# Side-chain swaps in a minibinder against a DUF1285 domain-containing protein

The target is a DUF1285 domain-containing protein from Idiomarina.

Target sequence: MSLNHLIAELEKHQHAPTEQWDPPYCGEIPIRIDGDGCWYYQGSEIKRQALVKLFASVLVKEDDDYFLITPAEKVKITVDDAPFMVVDWEQRTEDGESLLLLTTNIGDTLVLSSEHPLQIKEGVPYVVMPRELEAKVHRNVFYQWVSIAQTREVDGAEEYFLSSAGETFVLGSMK

Starting binder sequence: QRRFFRLGGRIFIEKFILIMERGEGDDEVVEEFIEETRELLKDEPELYRLFERLVEEYYRRKRR

Folding the sequences together gives this model.
């Protein structure tokens, strides 16, 4: 079994085939996803997990804007930072290959890999999700990653990095 | 024919929240919304399953 097939079997993230639909644009509605991945409607939190997961499965990013796209309607919503949050992780070893399996706040799982890489943007860690969506890495998860990170010297600085799926991902550097 | 006006003329996506999260709408409005949504999602089995979970939770709450 190839590494890519193993990764595909471990990953669980579903999304509707929104690209197949061409519904009318119905404007912006007062749904907001805050910086922690919590969903609100008119300022009140949407707490039902099944509803959050259903909306997440039709969430689409176009340039810097976010939409919910169904066969019937396309609407714009507000996303303060990233729509998802990495809230948990585990390390797996399969055939001598280290894999970091990540869990999001909506229950999706991904492997940290070249397809879903870590990106540090202005000091804030993100993981690239399918369809160019993003998951912000929870502070506690990032601190745990720093605590297990490998180090190497690069240009006189100590660089911290993770290994997953045959790739390395830089967390940061310090002197 | 004026069913959507009972919910303030909200678009279909907002009805998910108003009905399923907040319990708004009389029984007729809710049942029609459920049937409309089932038809919309009939070819999307994972979305259909999530929606059926929402429906189940909705009726569980109404039982007291």

All structures and outcomes described here are computed, and none has been measured.

## I11T

Binder Ile11, in the loop before helix 1, rests against target Ile29 and Val75. With I11T, the predicted association with the target improves, and this variant becomes the working design. Thr11 touches the same residues, so the contacts do not explain the gain. A smaller, more polar side chain may suit the entrance to the helix.

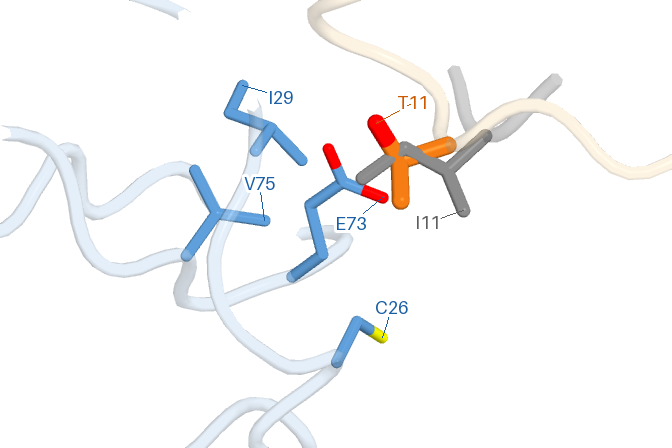
I11T near target Cys26, Ile29, Glu73 and Val75, with the old side chain gray, the new one orange and target residues blue. Throughout, dashed lines are the polar contacts of just the one model drawn; the text follows the consensus of the predictions, so the two can differ.

## F12K

Binder Phe12 begins helix 1, touching target Glu73 and forming a backbone hydrogen bond to it. Predicted binding by the F12K variant resembles that of the working design, which stays unchanged. Lys12 keeps both interactions and also meets target Ala72. No salt bridge to Glu73 appears, which may be why the added charge brings nothing.

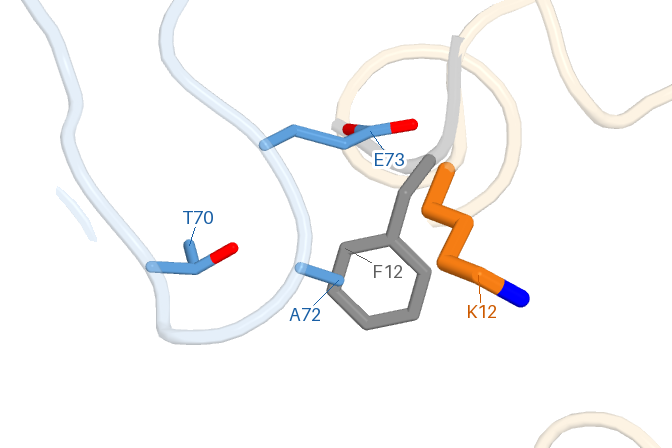
F12K beside target Thr70, Ala72 and Glu73.

## M20N

Binder Met20, in helix 1, only grazes target Arg48. The M20N swap undermines the modelled interaction and is dropped. Asn20 makes a backbone hydrogen bond to Arg48, while binder Thr11 loses touch with target Ile29. Asparagine's low helix propensity may outweigh the bond.

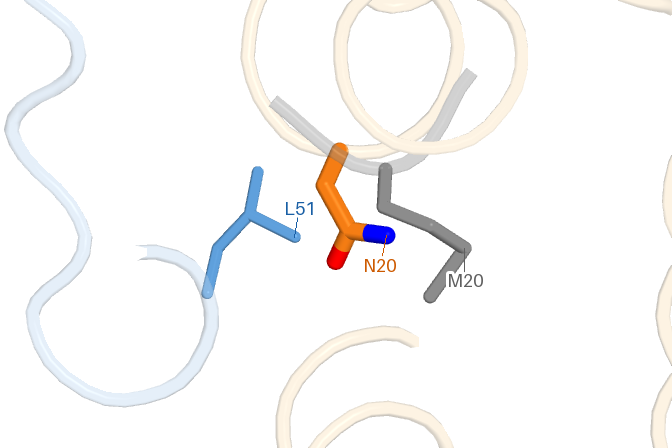
M20N with target Leu51.

## M20Y and L50I

This variant replaces both binder Met20, at the fringe of target Arg48, and binder Leu50, which leans from helix 3 onto target Leu54. When M20Y and L50I enter the working design, predicted binding holds steady, and neither is kept. Tyr20 forms a backbone hydrogen bond to Arg48, and Ile50 retains the leucine's partner. Both swaps may be tolerated, although opposing effects could also cancel.

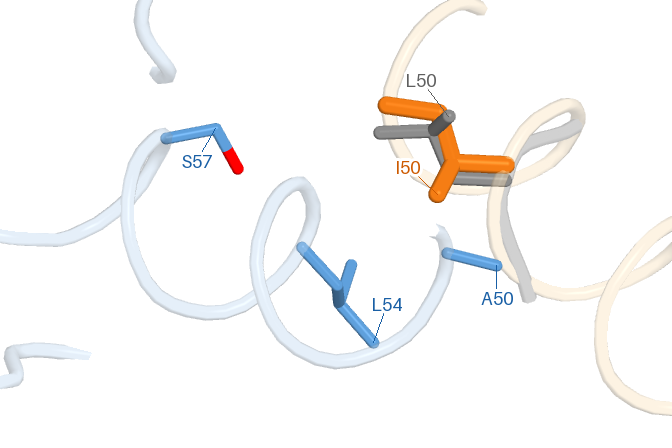
L50I near target Ala50, Leu54 and Ser57.

## T11Y

In the working design, binder loop residue Thr11 lies against target Ile29 and Val75. The T11Y form is predicted to grip the target less tightly, so threonine stays. Tyr11 keeps both partners and reaches target Cys26, hydrogen bonding to its backbone, while binder Arg22 loses its bond to the backbone of target Ser44. Accommodating the ring may shift helix 1 enough to offset the added contact.

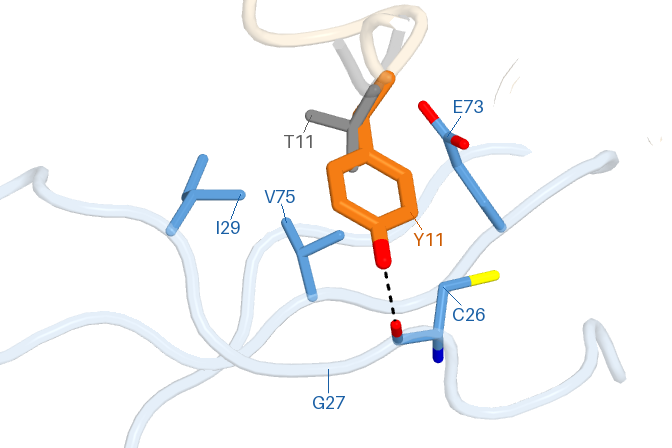
T11Y among target Cys26, Gly27, Ile29, Glu73 and Val75.

## L54M

Binder Leu54, in helix 3, sits against target Ala50 and Leu51. With L54M, the computed association deteriorates, and the swap is discarded. Met54 meets the same residues and binder Leu50 gains target Ala50, but binder Thr11, Ile13 and Leu47 part from target Ile29, Glu73 and Ala16, respectively. The longer, more flexible side chain may seat the binder less well.

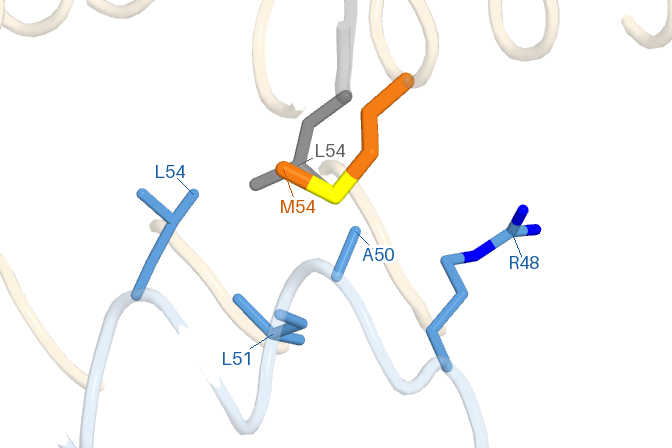
L54M facing target Arg48, Ala50, Leu51 and Leu54.

## F12M

Binder Phe12, which touches target Glu73 and bonds to it through the backbone, is swapped for methionine. Predicted binding by the F12M variant surpasses that of the working design, and the swap is carried forward. Met12 keeps the hydrogen bond without nestling against Glu73, and binder Thr11 loses target Ile29. No new contact accounts for the gain, though the aromatic ring appears unnecessary.

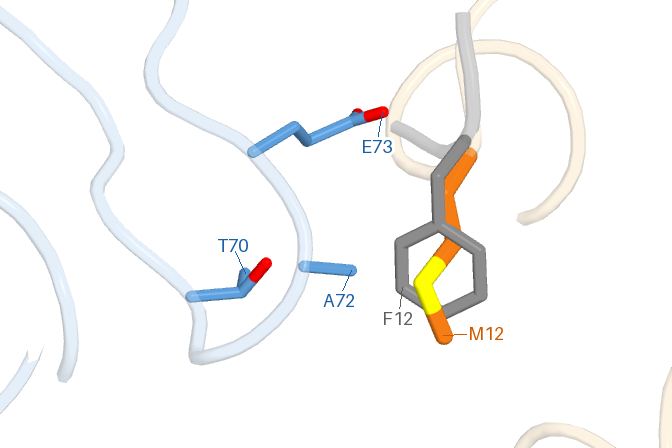
F12M beside target Thr70, Ala72 and Glu73.

## M12L

Binder Met12 engages the target only through its backbone hydrogen bond to Glu73. The M12L swap leaves the predicted strength of the interaction undisturbed, and methionine remains. Leu12 keeps the bond and settles against target Thr70 and Glu73, while binder Ile13 loses its own backbone bond to Glu73. These gains and losses may balance.

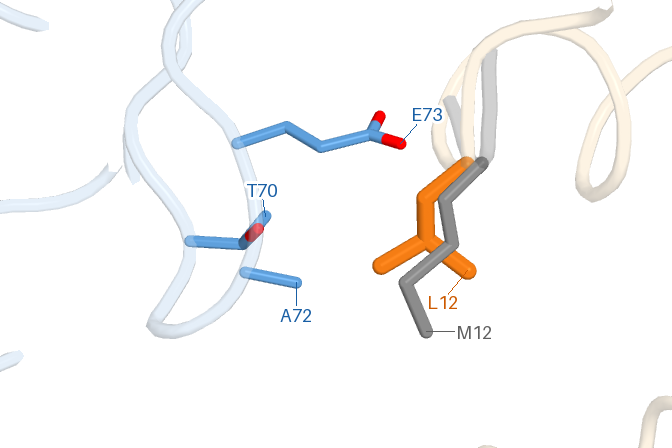
M12L beside target Thr70, Ala72 and Glu73.

## M20L

In the current working design, Met20 of helix 1 makes a backbone hydrogen bond to target Arg48. When M20L is introduced, modelled binding holds steady, and the swap is not adopted. Leu20 has no lasting contact with the target. Given the asparagine result, supporting the helix may matter more here than bonding to Arg48.

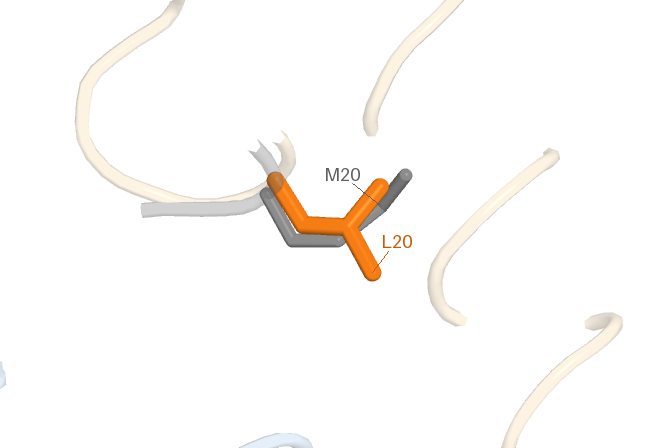
M20L, with no target residue close enough to be drawn.

## E14V

Binder Glu14, in helix 1, lies along target Ile29 and Tyr41 and hydrogen bonds to the tyrosine. The E14V form is expected to hold the target less tightly and is set aside. Val14 touches both residues but cannot make the bond, which is the likely cost. Farther along the helix, binder Leu18 leaves target Tyr41, and binder Arg22 loses its bond to target Ser44.

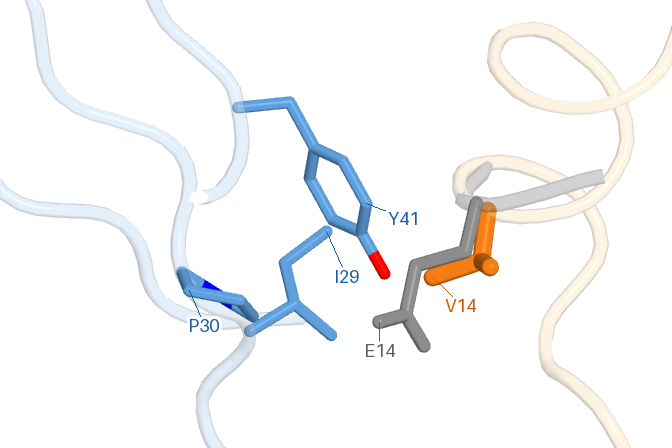
E14V near target Ile29, Pro30 and Tyr41.

## R22I

Binder Arg22, late in helix 1, donates a hydrogen bond to the backbone of target Ser44. With R22I, the predicted association seems to hold, and the working design keeps arginine. Ile22 finds no stable partner on the target, while binder Leu41 picks up target Pro71. The Ser44 bond therefore looks dispensable.

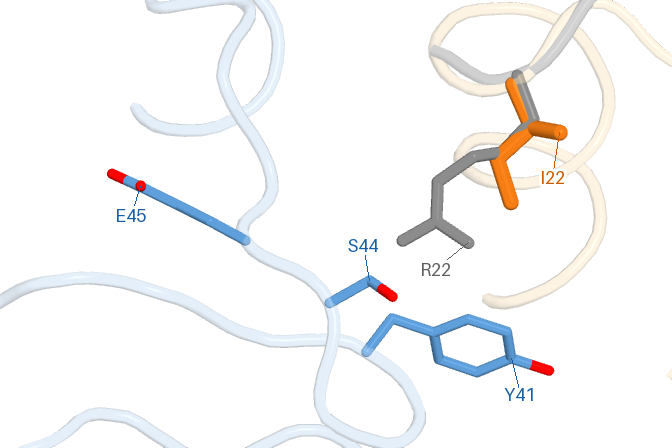
R22I near target Tyr41, Ser44 and Glu45.

## L18S

Binder Leu18, in helix 1, rests on target Tyr41. Computed binding by the L18S variant resembles that of the working design, so leucine stays. Ser18 makes no persistent target contact, and the bond from binder Arg22 to target Ser44 disappears again. Both interactions were also lost with E14V, which strengthens the inference that the Glu14 hydrogen bond was the important loss there.

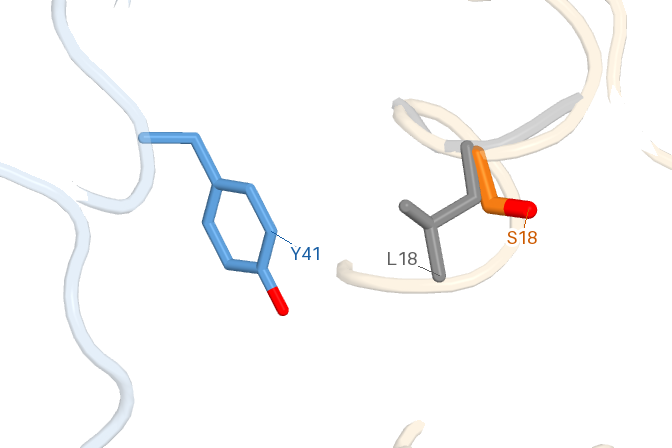
L18S with target Tyr41.

## I13A

Binder Ile13 extends from helix 1 toward target Ile29, Phe55, Leu68 and Val75, and forms a backbone hydrogen bond to target Glu73. After I13A, predicted binding is essentially undisturbed, and the swap is not retained. Ala13 keeps only Phe55 and the backbone bond, while binder Thr11 regains target Ile29. The contacts do not readily explain why losing so much hydrophobic packing costs so little.

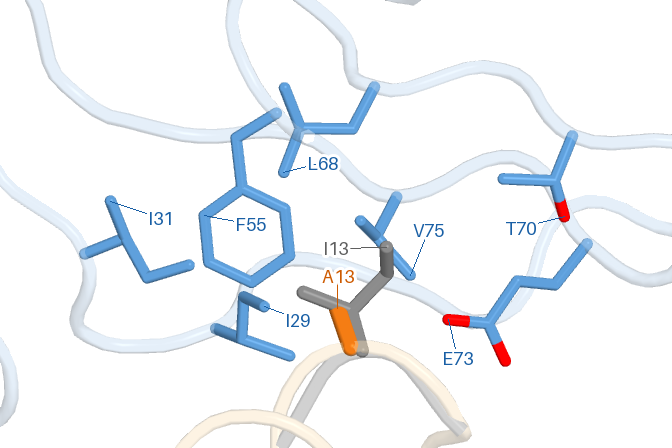
I13A among target residues including Ile29, Phe55, Leu68, Glu73 and Val75.

## E21V

Binder Glu21, in helix 1, lies against target Ile46 and Arg48 and hydrogen bonds to the backbone of target Lys47 and Arg48. When E21V is introduced, predicted binding stays level, and the working design is unchanged. Val21 touches only Arg48, and binder Phe51 replaces binder Leu47 against target Leu54. The lost bonds may contribute little once the cost of removing water from glutamate is paid.

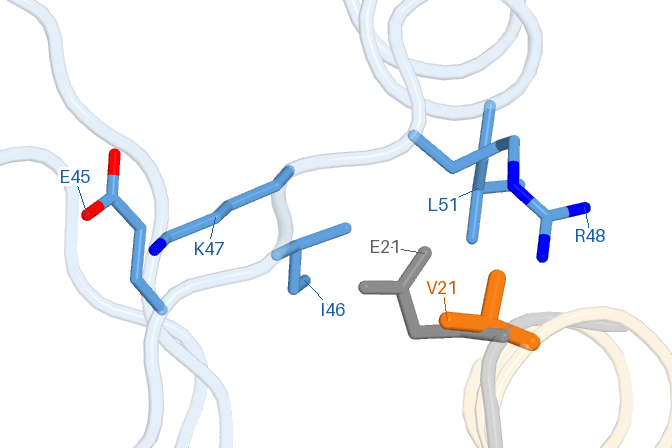
E21V beside target Glu45, Ile46, Lys47, Arg48 and Leu51.

## D26S

Binder Asp26 lies in the loop after helix 1 and has no regular contact with the target. The D26S form is predicted to grip about as tightly and is not carried forward. Ser26 also stays clear of the target, suggesting that this charge matters little to the interface.

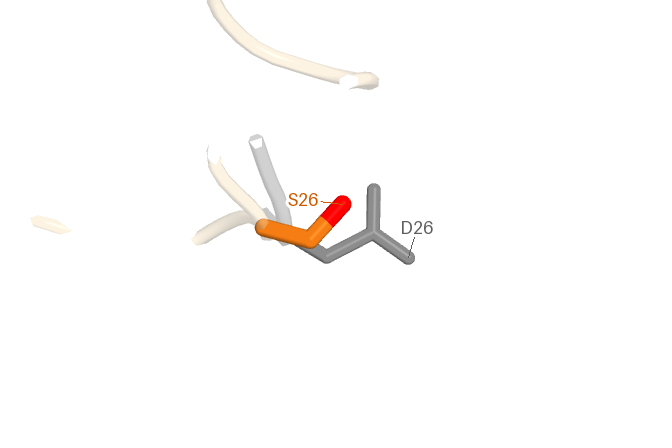
D26S, with no target residue near enough to be shown.

## R10S

Binder Arg10, in the loop ahead of helix 1, hydrogen bonds to target Tyr41. With R10S, the modelled association appears to hold, and arginine is retained. Ser10 no longer engages the target, and binder Leu18 also slips off Tyr41. The arginine's bond to this tyrosine seems more expendable than the one from binder Glu14.

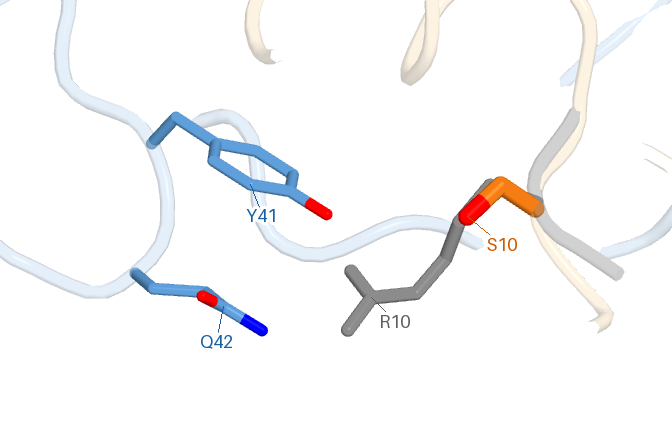
R10S near target Tyr41 and Gln42.

## E21F

Binder Glu21, which touches target Ile46 and Arg48 and bonds to the backbone of their loop, is swapped for phenylalanine. Predicted binding by the E21F variant trails far behind that of the working design, and the swap is rejected. Phe21 contacts target Ile46, Arg48 and Leu51 without hydrogen bonding, and binder Ile13 loses target Val75. Because valine gave up the same bonds harmlessly, the bulk of the ring is the likelier cause.

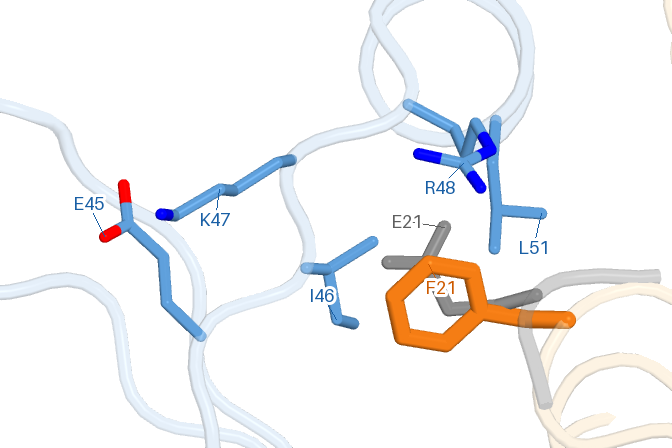
E21F beside target Glu45, Ile46, Lys47, Arg48 and Leu51.

## E21D and E46L

This variant shortens binder Glu21, which bonds to the backbone of target Lys47 and Arg48, and replaces binder Glu46, a helix 3 residue with no consistent target partner. Together, E21D and E46L reinforce the predicted interaction, and both join the working design.

Asp21 still touches target Ile46 and Arg48, keeps the bond to the Arg48 backbone and adds a salt bridge to its side chain. Binder Leu46 spreads over target Gln14, His15 and Ala16. The charge pairing, the added packing or both could be responsible, since neither swap was tried alone.

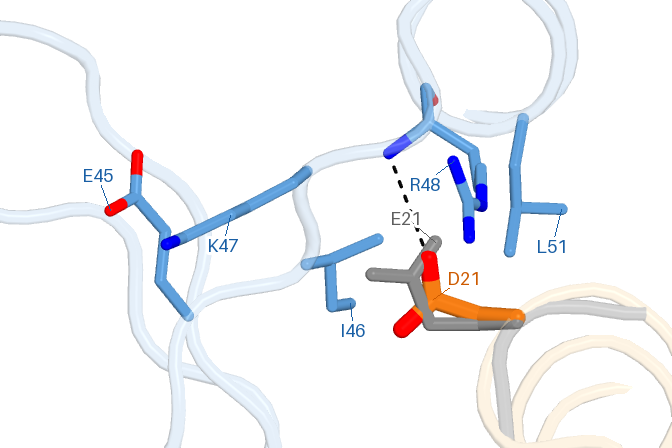
E21D beside target Glu45, Ile46, Lys47, Arg48 and Leu51.

## The design carrying I11T, F12M, E21D and E46L

The best design overall combines these four swaps. It is predicted to bind far better than the starting binder, and its interface is modelled with confidence.

Final binder sequence: QRRFFRLGGRTMIEKFILIMDRGEGDDEVVEEFIEETRELLKDEPLLYRLFERLVEEYYRRKRR

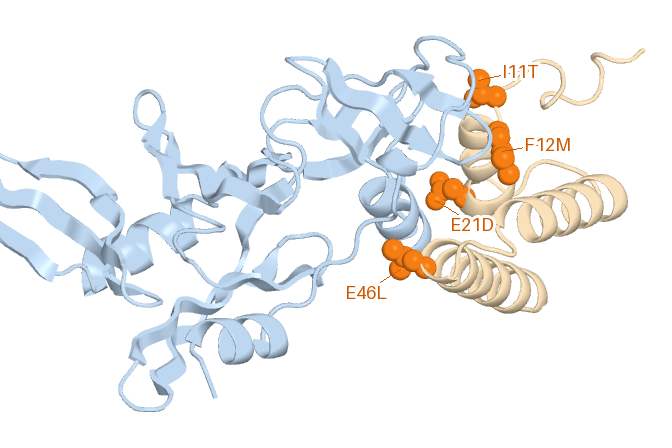
The final complex, with the target pale blue, the binder pale orange and the side chains changed by I11T, F12M, E21D and E46L as orange spheres.

## What the predictions favor

The predictions favor a binder whose helix 1 lays a hydrophobic face, made of Ile13, Phe16 and Ile17, over target Phe55 and its nonpolar neighbors. Alanine is tolerated at position 13, while positions 16 and 17 were not varied. Polar contacts flank this face: binder residues 12 and 13 make backbone bonds to target Glu73, and binder Glu14 makes an apparently important bond to target Tyr41. Of the binder residues tried, threonine does best at 11, and methionine or leucine at 12.

Along binder helix 3, leucines cover the target's Gln14 to Ala16 loop and its helical surface from Ala50 to Val58, with leucine preferred to methionine at binder position 54. The models favor binder Leu46 in combination with Asp21, which pairs with target Arg48. Binder Leu40 and Leu41 on target Pro71, and binder Glu44 on target Trp21, extend the interface but remain untested.

Binder positions 10, 18, 22 and 26 each accept the one swap tried with little predicted change. The predictions argue against tyrosine at binder position 11, valine at 14, asparagine at 20 and, most strongly, a bulky phenylalanine at 21.